# A nanobody against a helical face of a TetR-like domain

An arginine, flanked by a glutamate and a stretch of nonpolar side chains, marks a helical face of the TetR-like C-terminal domain-containing protein from Nocardia fluminea. The binder directed at this face is a 118-residue nanobody. All structures and binding effects described here come from computational prediction, not experiment.

Target sequence: MLARPEPTGDLRADLLTELTATRAMLHEPATEQGMRVMIERAAVDPKFAEVKQALYRSGTSAARTTLTEAVARGDLPAELDVDLAIDQLHGPLFFRRLVANRTFDLDYVRAVLDDFLRIHSPKHPRQQGTS

Starting nanobody: EVQLVESGGGLVQPGGSLRLSCTASGMNSFFNSMGWYRQAPGNQRELAATILLNIPKDYADSVKGRFTISRDKNTVYLQMNSLKPEDTAVYYCHLEIFGLGGGDKDYWGQGTQVTVSS

Predicted complex (target, then binder):
């Protein structure tokens, strides 16, 4: 659907690029309104559900590739749940814009991204700090 | 204001090809369906092809395999190959903009004549 830039191999930069594009789409009035209608119709009409799923796959493909390659490089844990990670990165943006009806800036995007990276970074200490 | 600008109609011999295009402007939502309907003299307007966003949705049985609908942003195309005299009609561009709570709006072009004749 939409063209995506190639990943650079820098996990934070690549994810920031994707989330910044997501923010822009959520703040463009025609796109925001279209997303609300699509969600409503997809709940009751299989042809709309098919289109919504195709848009979901297309719109998350670059982030999914970035996450998968980062796991392969060891920049993210081997056991990362990629579907959950996609939700953790996009969920707060969609919730704020479409549910809470609030706008948000890049500082919010950075906060969401940096929290994600802190939780899933191999450098982030967990219980019993093994490394 | 929503506007639809159609082009590509004309006179062609049987077996020939034509490509229709229609550009929509003035929309306040990108989530929409576009398509082509046709009306031969004395007949009701009938579906030829539809596309939801960029995914083809429906083709009339009479055009399957010969017509291809495609879309680039706000422009929809109908590639018509192996044209037959039965394809002679006015072809109308259709835009359906979906609204919350079923507030859909339909828009129609003025139509472009396609004539398939020896």
């Amino acid at each position: 659907m939409l063209a995506r830039p190639e990943p650079t191999g820098d996990l934070r930069a690549d994810l920031l690029t994707e989330l910044t594009a997501t923010r822009a789409m959520l703040h463009e009035p025609a796109t925001e309104q279209g997303m609300r209608v699509m969600i409503e119709r997809a709940a009751v009409d299989p042809k709309f559900a098919e289109v919504k799923q195709a848009l979901y796959r297309s719109g998350t493909s670059a982030a999914r590739t970035t996450l998968t390659e980062a796991v392969a490089r060891g920049d993210l844990p081997a056991e990362l749940d990629v579907d959950l990670a996609i939700d953790q990165l996009h969920g707060p943006l969609f919730f704020r814009r479409l549910v809470a009806n609030r706008t948000f800036d890049l500082d919010y995007v950075r906060a969401v991204l940096d929290d994600f990276l802190r939780i899933h970074s191999p450098k982030h200490p967990r219980q019993q700090g093994t490394s | 204001e929503v506007q639809l600008v159609e082009s590509g109609g004309g006179l062609v011999q049987p077996g020939g090809s034509l490509r229709l295009s229609c550009t929509a402007s003035g929309m306040n939502s990108f989530f929409n369906s576009m398509g082509w309907y046709r009306q031969a003299p004395g007949n009701q307007r009938e579906l030829a092809a539809t596309i939801l966003l960029n995914i083809p949705k429906d083709y009339a049985d009479s055009v399957k395999g010969r017509f291809t609908i495609s879309r680039d942003k706000n422009t929809v195309y109908l590639q018509m190959n192996s044209l037959k005299p039965e394809d002679t009609a006015v072809y109308y561009c259709h835009l359906e903009i979906f609204g919350l709570g079923g507030g859909d709006k339909d828009y129609w072009g003025q139509g472009t004549q396609v004539t398939v004749s020896s």

Numbering runs sequentially along each chain, without an antibody scheme. Initially, the binder's CDR1 loop lays Phe30 and Phe31 on the target between Thr31 and Phe48. CDR2 covers target Val51 and Leu55 and pairs with Lys47, while CDR3 meets target Glu40 and Arg41. Every swap is made in the binder, and each trial builds on the best design so far, called the reference.

## Trial 1: Asn28Asp + Leu52Gln

With Asn28Asp + Leu52Gln, the binder is predicted to underperform the reference. Position 28 in CDR1 only grazes the target, before and after. In CDR2, Gln52 keeps leucine's contact with target Val51 and adds Phe48, but placing a polar amide against these nonpolar groups may be costly. Neither swap is kept.

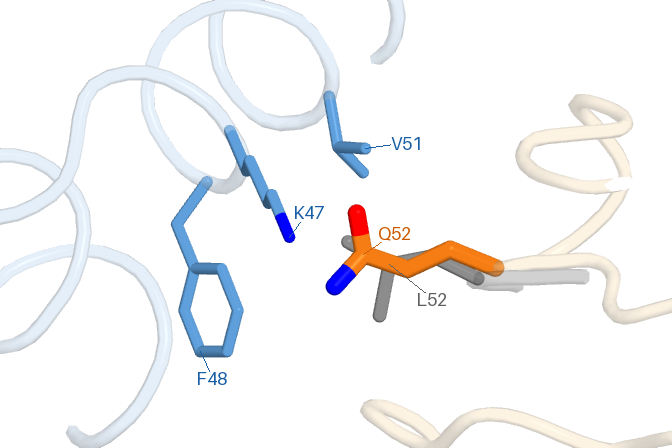
Leu52Gln beside target Lys47, Phe48 and Val51, with the old side chain gray, the new one orange and target residues blue. Throughout, dashed lines are the polar contacts of just the one model drawn; some don't hold up in repeat predictions, and the text doesn't count them.

## Trial 2: Leu53Phe + Asp58Leu + Leu100Phe

Carrying Leu53Phe + Asp58Leu + Leu100Phe, the modelled complex appears about as stable as the reference, which stands. Phe53 holds target Leu55 but loses Val51, and Leu58 gives up the salt bridge to Lys47. In CDR3, Phe100 covers target Arg36, Val37 and Glu40 as leucine does. Either the lost contacts matter little or the effects offset one another.

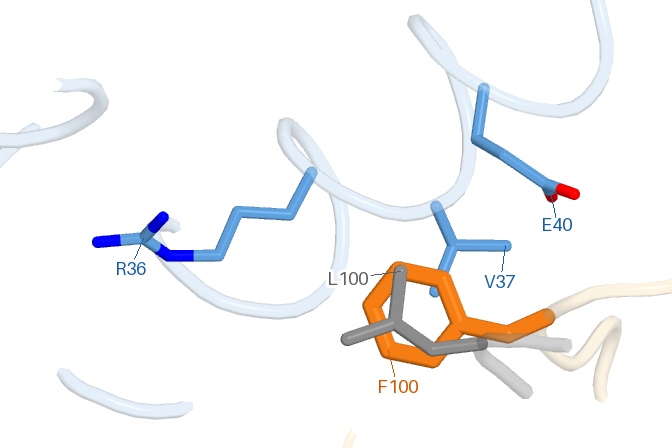
Leu100Phe with target Arg36, Val37 and Glu40.

## Trial 3: Ser29Tyr + Phe31Tyr

Ser29Tyr + Phe31Tyr yields a binder expected to grip the target about as firmly as the reference. Tyr29 rests on target Ala30 and Gly34, which serine only brushes. Tyr31 retains Gly34 and Met38 but trades Val37 and Phe48 for target Thr31. The packing seems redistributed without net benefit, and the swaps are dropped.

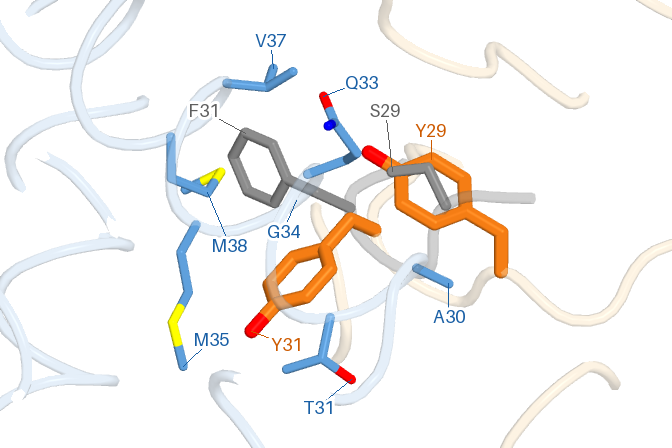
Ser29Tyr and Phe31Tyr near target Ala30, Thr31, Gly34, Val37 and Met38.

## Trial 4: Ser29Trp + Phe98Met + Leu100Glu

Carrying Ser29Trp + Phe98Met + Leu100Glu, the binder forms a weaker predicted interaction than the reference, which remains. The variant cannot be placed reliably, so only the old contacts offer clues. Methionine replaces a ring lying on target Arg41 and Phe48, and glutamate brings a negative charge to a position touching target Glu40. Either could hurt, as could the bulk of Trp29.

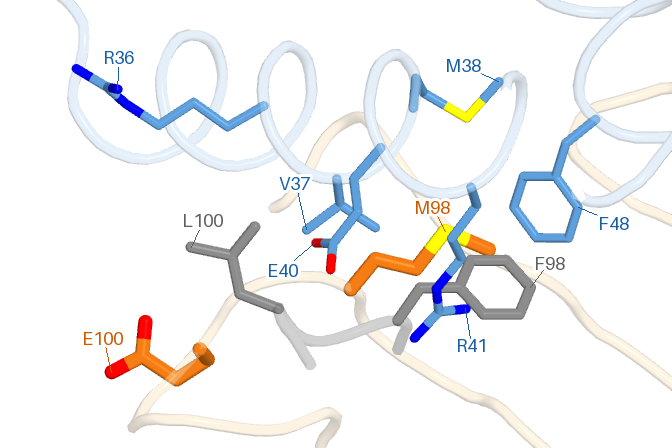
Phe98Met and Leu100Glu with target Arg36, Val37, Glu40, Arg41 and Phe48.

## Trial 5: Gly101His

Following Gly101His, the complex shows essentially unchanged computed binding. Glycine's backbone hydrogen bond to target Glu40 gives way to a glancing contact, while binder Leu52 picks up Phe48. That hydrogen bond appears dispensable in this setting. Histidine is not adopted.

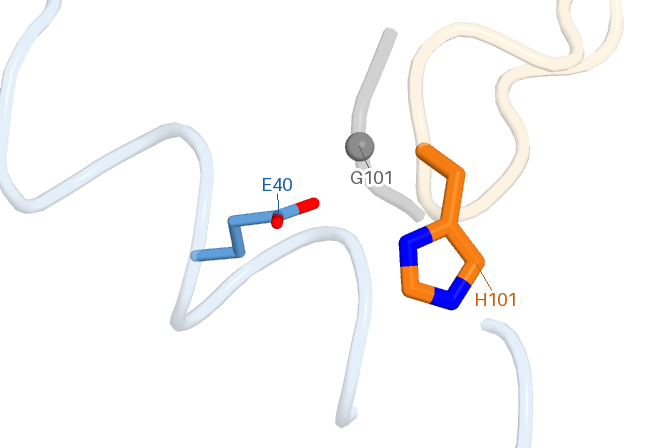
Gly101His beside target Glu40.

## Trial 6: Asn54Gly + Asp58Asn + Gly101Ser

Introducing Asn54Gly + Asp58Asn + Gly101Ser leaves predicted affinity about the same. Position 54 in CDR2 has no lasting contact either way. Neutral Asn58 loses the salt bridge to target Lys47, and Ser101 loses the bond to Glu40. As in trial 2, the Lys47 pairing seems expendable. The reference is unchanged.

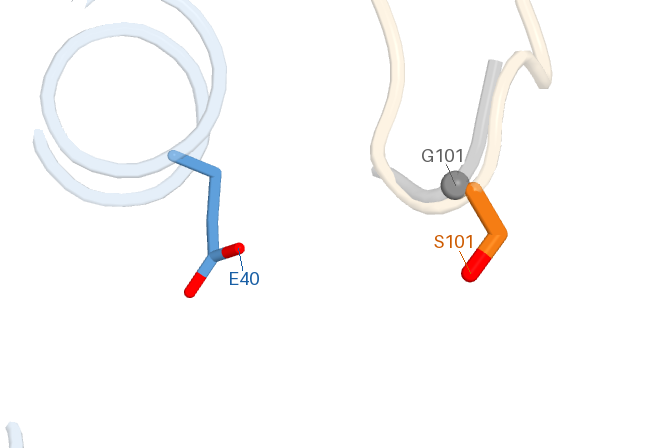
Gly101Ser beside target Glu40.

## Trial 7: Lys57Arg + Phe98Leu + Asp104Phe

With Lys57Arg + Phe98Leu + Asp104Phe, the binder is predicted to fall far below the reference, and the swaps are discarded. No dependable binding geometry emerges. In the reference, Lys57 merely skims target Lys47, whereas Phe98 packs against Arg41 and Asp104 pairs with its charge. Replacing both of these arginine partners is a plausible cause.

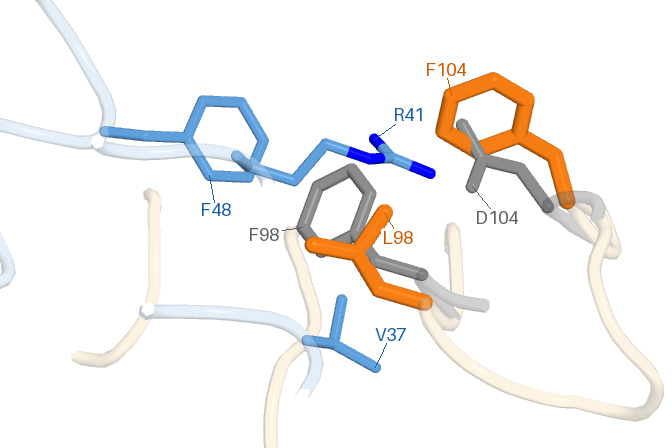
Phe98Leu and Asp104Phe, laid onto the earlier design's pose, with target Val37, Arg41 and Phe48.

## Trial 8: Asn54Gln

Carrying Asn54Gln, the modelled complex appears as stable as the reference. Neither amide makes a persistent target contact, so the extra methylene presumably has nothing to act on. Asparagine stays.

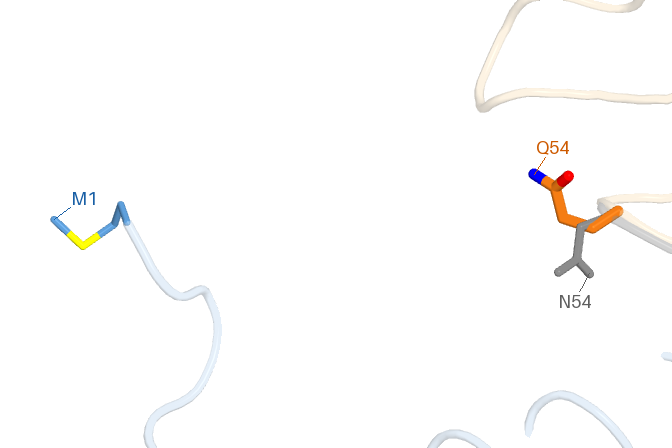
Asn54Gln with target Met1.

## Trial 9: Ser29Arg + Phe98Leu

Ser29Arg + Phe98Leu yields a binder expected to grip less firmly than the reference, and neither swap is retained. Its placement is again uncertain. Every variant lacking Phe98 has fared poorly, suggesting that a flat ring suits target Phe48 better than a nonaromatic chain does. Phe98 is never changed alone, however, and the long, charged Arg29 may contribute.

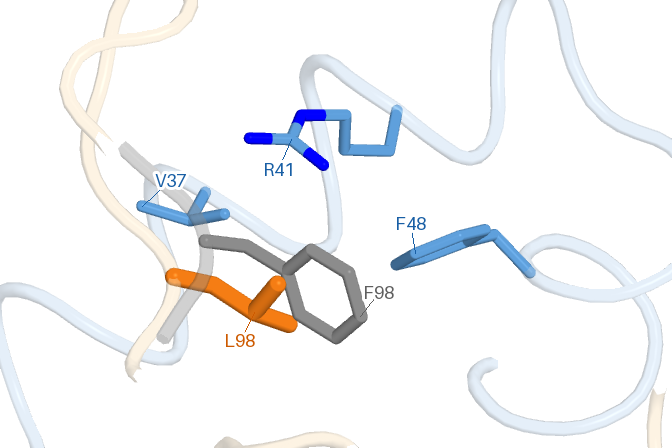
Phe98Leu with target Val37, Arg41 and Phe48.

## Trial 10: Phe30Trp + Leu52Ile + Leu100Phe

Carrying Phe30Trp + Leu52Ile + Leu100Phe, the binder forms a stronger predicted interaction and becomes the new reference. Where Phe30 packs only on target Thr31, Trp30 also spans Gly34, Met35, Met38 and Leu55, and its backbone hydrogen-bonds to that of Ala30. Ile52 adds target Lys47 to Val51. Phe100 keeps leucine's partners, while binder Phe98 slips off Arg41.

The broad indole plausibly fills the space over the target glycine and between the methionines, though its share of the gain is not isolated.

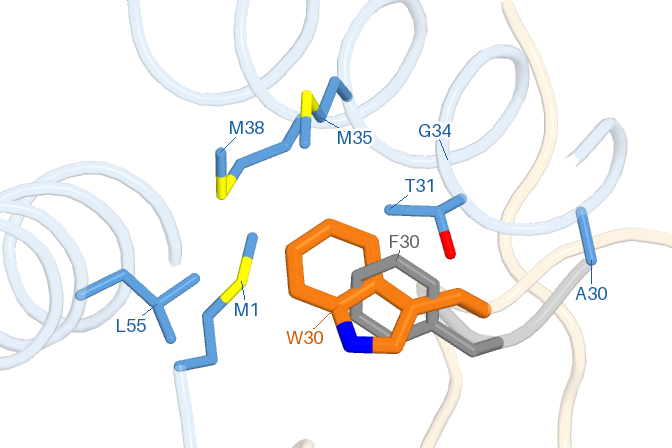
Phe30Trp among target Ala30, Thr31, Gly34, Met35, Met38 and Leu55.

## Trial 11: Gly101Ser + Gly103Asn

Following Gly101Ser + Gly103Asn, the complex shows improved computed binding, and both swaps enter the reference. Ser101 preserves the backbone bond to target Glu40 and adds another hydrogen bond, as suits a hydroxyl beside a carboxylate. Position 103 remains without a stable contact. Because the same serine does not engage Glu40 in trial 6, its role probably depends on the surrounding loop, perhaps including Asn103.

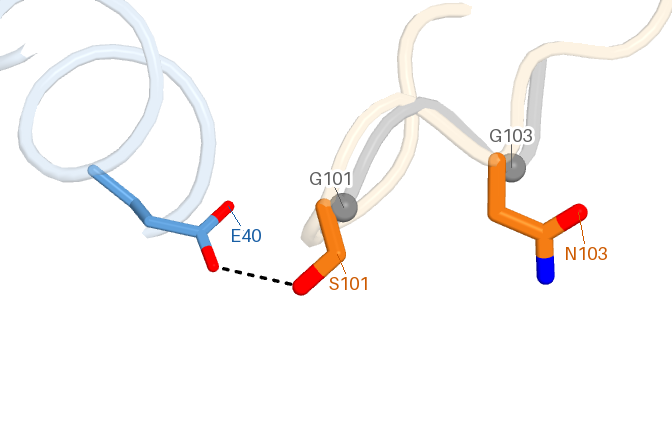
Gly101Ser and Gly103Asn with target Glu40.

## Trial 12: Lys57Tyr + Ser101Arg + Asp104Gly

Introducing Lys57Tyr + Ser101Arg + Asp104Gly decreases predicted affinity, so the reference holds. Lys57, by now salt-bridged to target Glu50, gives way to a tyrosine resting on Lys47 and Val51. Arg101 keeps only the backbone bond to Glu40, and Gly104 abandons Arg41. Binder Trp30 also loses its backbone bond. The new packing apparently cannot repay these polar losses.

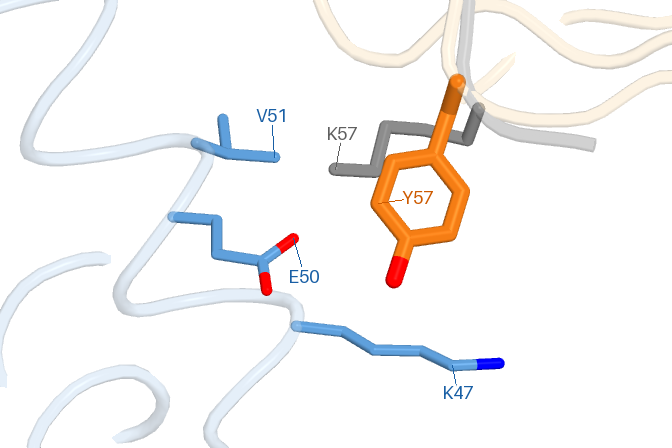
Lys57Tyr with target Lys47, Glu50 and Val51.

## Trial 13: Ile52Pro + Gly99Ser + Gly102Ala

With Ile52Pro + Gly99Ser + Gly102Ala, the binder is predicted to trail the reference by a wide margin, and all are dropped. Pro52 keeps target Val51 but loses Lys47. Ser99 maintains the backbone bond to Arg41, which position 102 still only grazes. Such small contact changes do not explain the drop. Proline may distort CDR2, or CDR3 may need its glycines' flexibility.

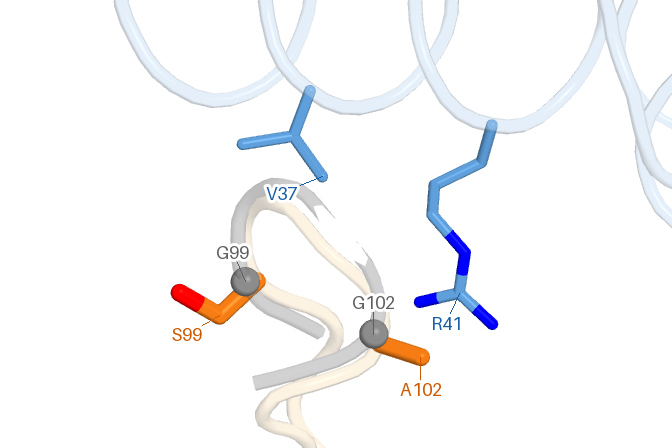
Gly99Ser and Gly102Ala near target Val37 and Arg41.

## Trial 14: Ile52Tyr

Carrying Ile52Tyr, the modelled complex appears more stable and becomes the reference. Tyrosine touches the same target residues, Lys47 and Val51, but its ring probably offers more surface to the lysine's hydrocarbon stem and the valine. Binder Asp58 regains its salt bridge to Lys47, while Trp30 exchanges its backbone bond with Ala30 for packing. Here the gain belongs to a single swap.

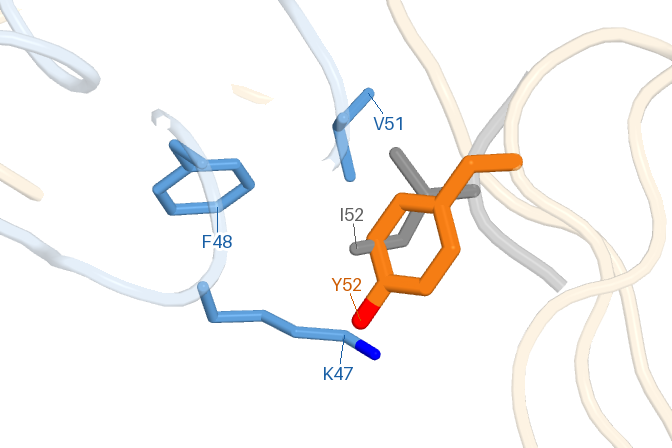
Ile52Tyr with target Lys47, Phe48 and Val51.

## Trial 15: Asn54Val + Gly102Gln

Asn54Val + Gly102Gln yields a binder expected to grip far less firmly, and the reference stands. Position 54 only brushes the target's N-terminus, before and after. Gln102 now presses on target Arg41, while binder Ser101 loses its additional bond to Glu40. Together with trial 13, this hints that a side chain at 102 disturbs the loop, although branched Val54 could also be responsible.

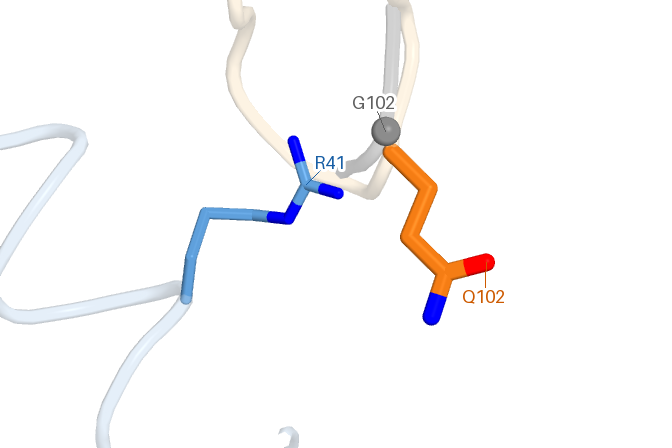
Gly102Gln beside target Arg41.

## The final design

The best design is that of trial 14, differing from the start by Phe30Trp + Leu52Tyr + Leu100Phe + Gly101Ser + Gly103Asn. Its predicted binding is far better than the starting nanobody's, with moderate confidence in the modelled interface.

Final nanobody: EVQLVESGGGLVQPGGSLRLSCTASGMNSWFNSMGWYRQAPGNQRELAATIYLNIPKDYADSVKGRFTISRDKNTVYLQMNSLKPEDTAVYYCHLEIFGFSGNDKDYWGQGTQVTVSS

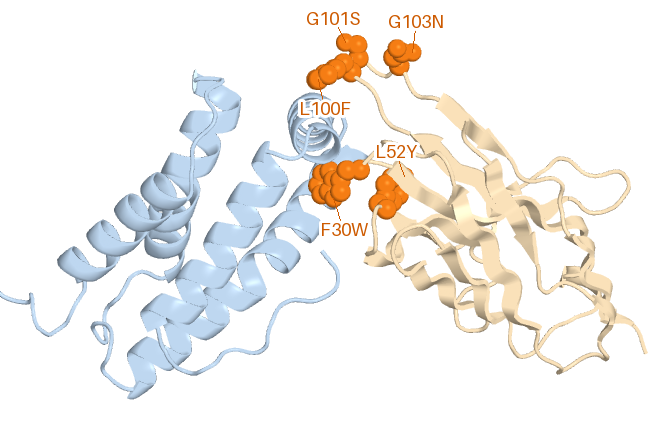
The final complex, with the target pale blue, the binder pale orange and the side chains that differ from the start as orange spheres.

## What this target wants

The predictions favor broad aromatic side chains over the target's nonpolar surface. Binder Trp30 and Phe31 cover the region around Gly34 and Met38, Phe98 meets Phe48, and Tyr52, the best isolated gain, lies on Lys47 and Val51. Leu53 and Ile55 add nonpolar cover at target Leu55, while binder position 100 accepts leucine or phenylalanine over Val37.

At the charged edge, the favored arrangement is a small hydrogen-bond donor, Ser101, facing target Glu40, with Asp104 and the Gly99 backbone holding Arg41. The salt bridge from binder Asp58 appears optional.

The predictions argue against replacing binder Phe98 or Asp104, putting glutamine or proline at 52, and adding side chains at Gly99 or Gly102. These cautions all come from combined swaps, so each remains an inference.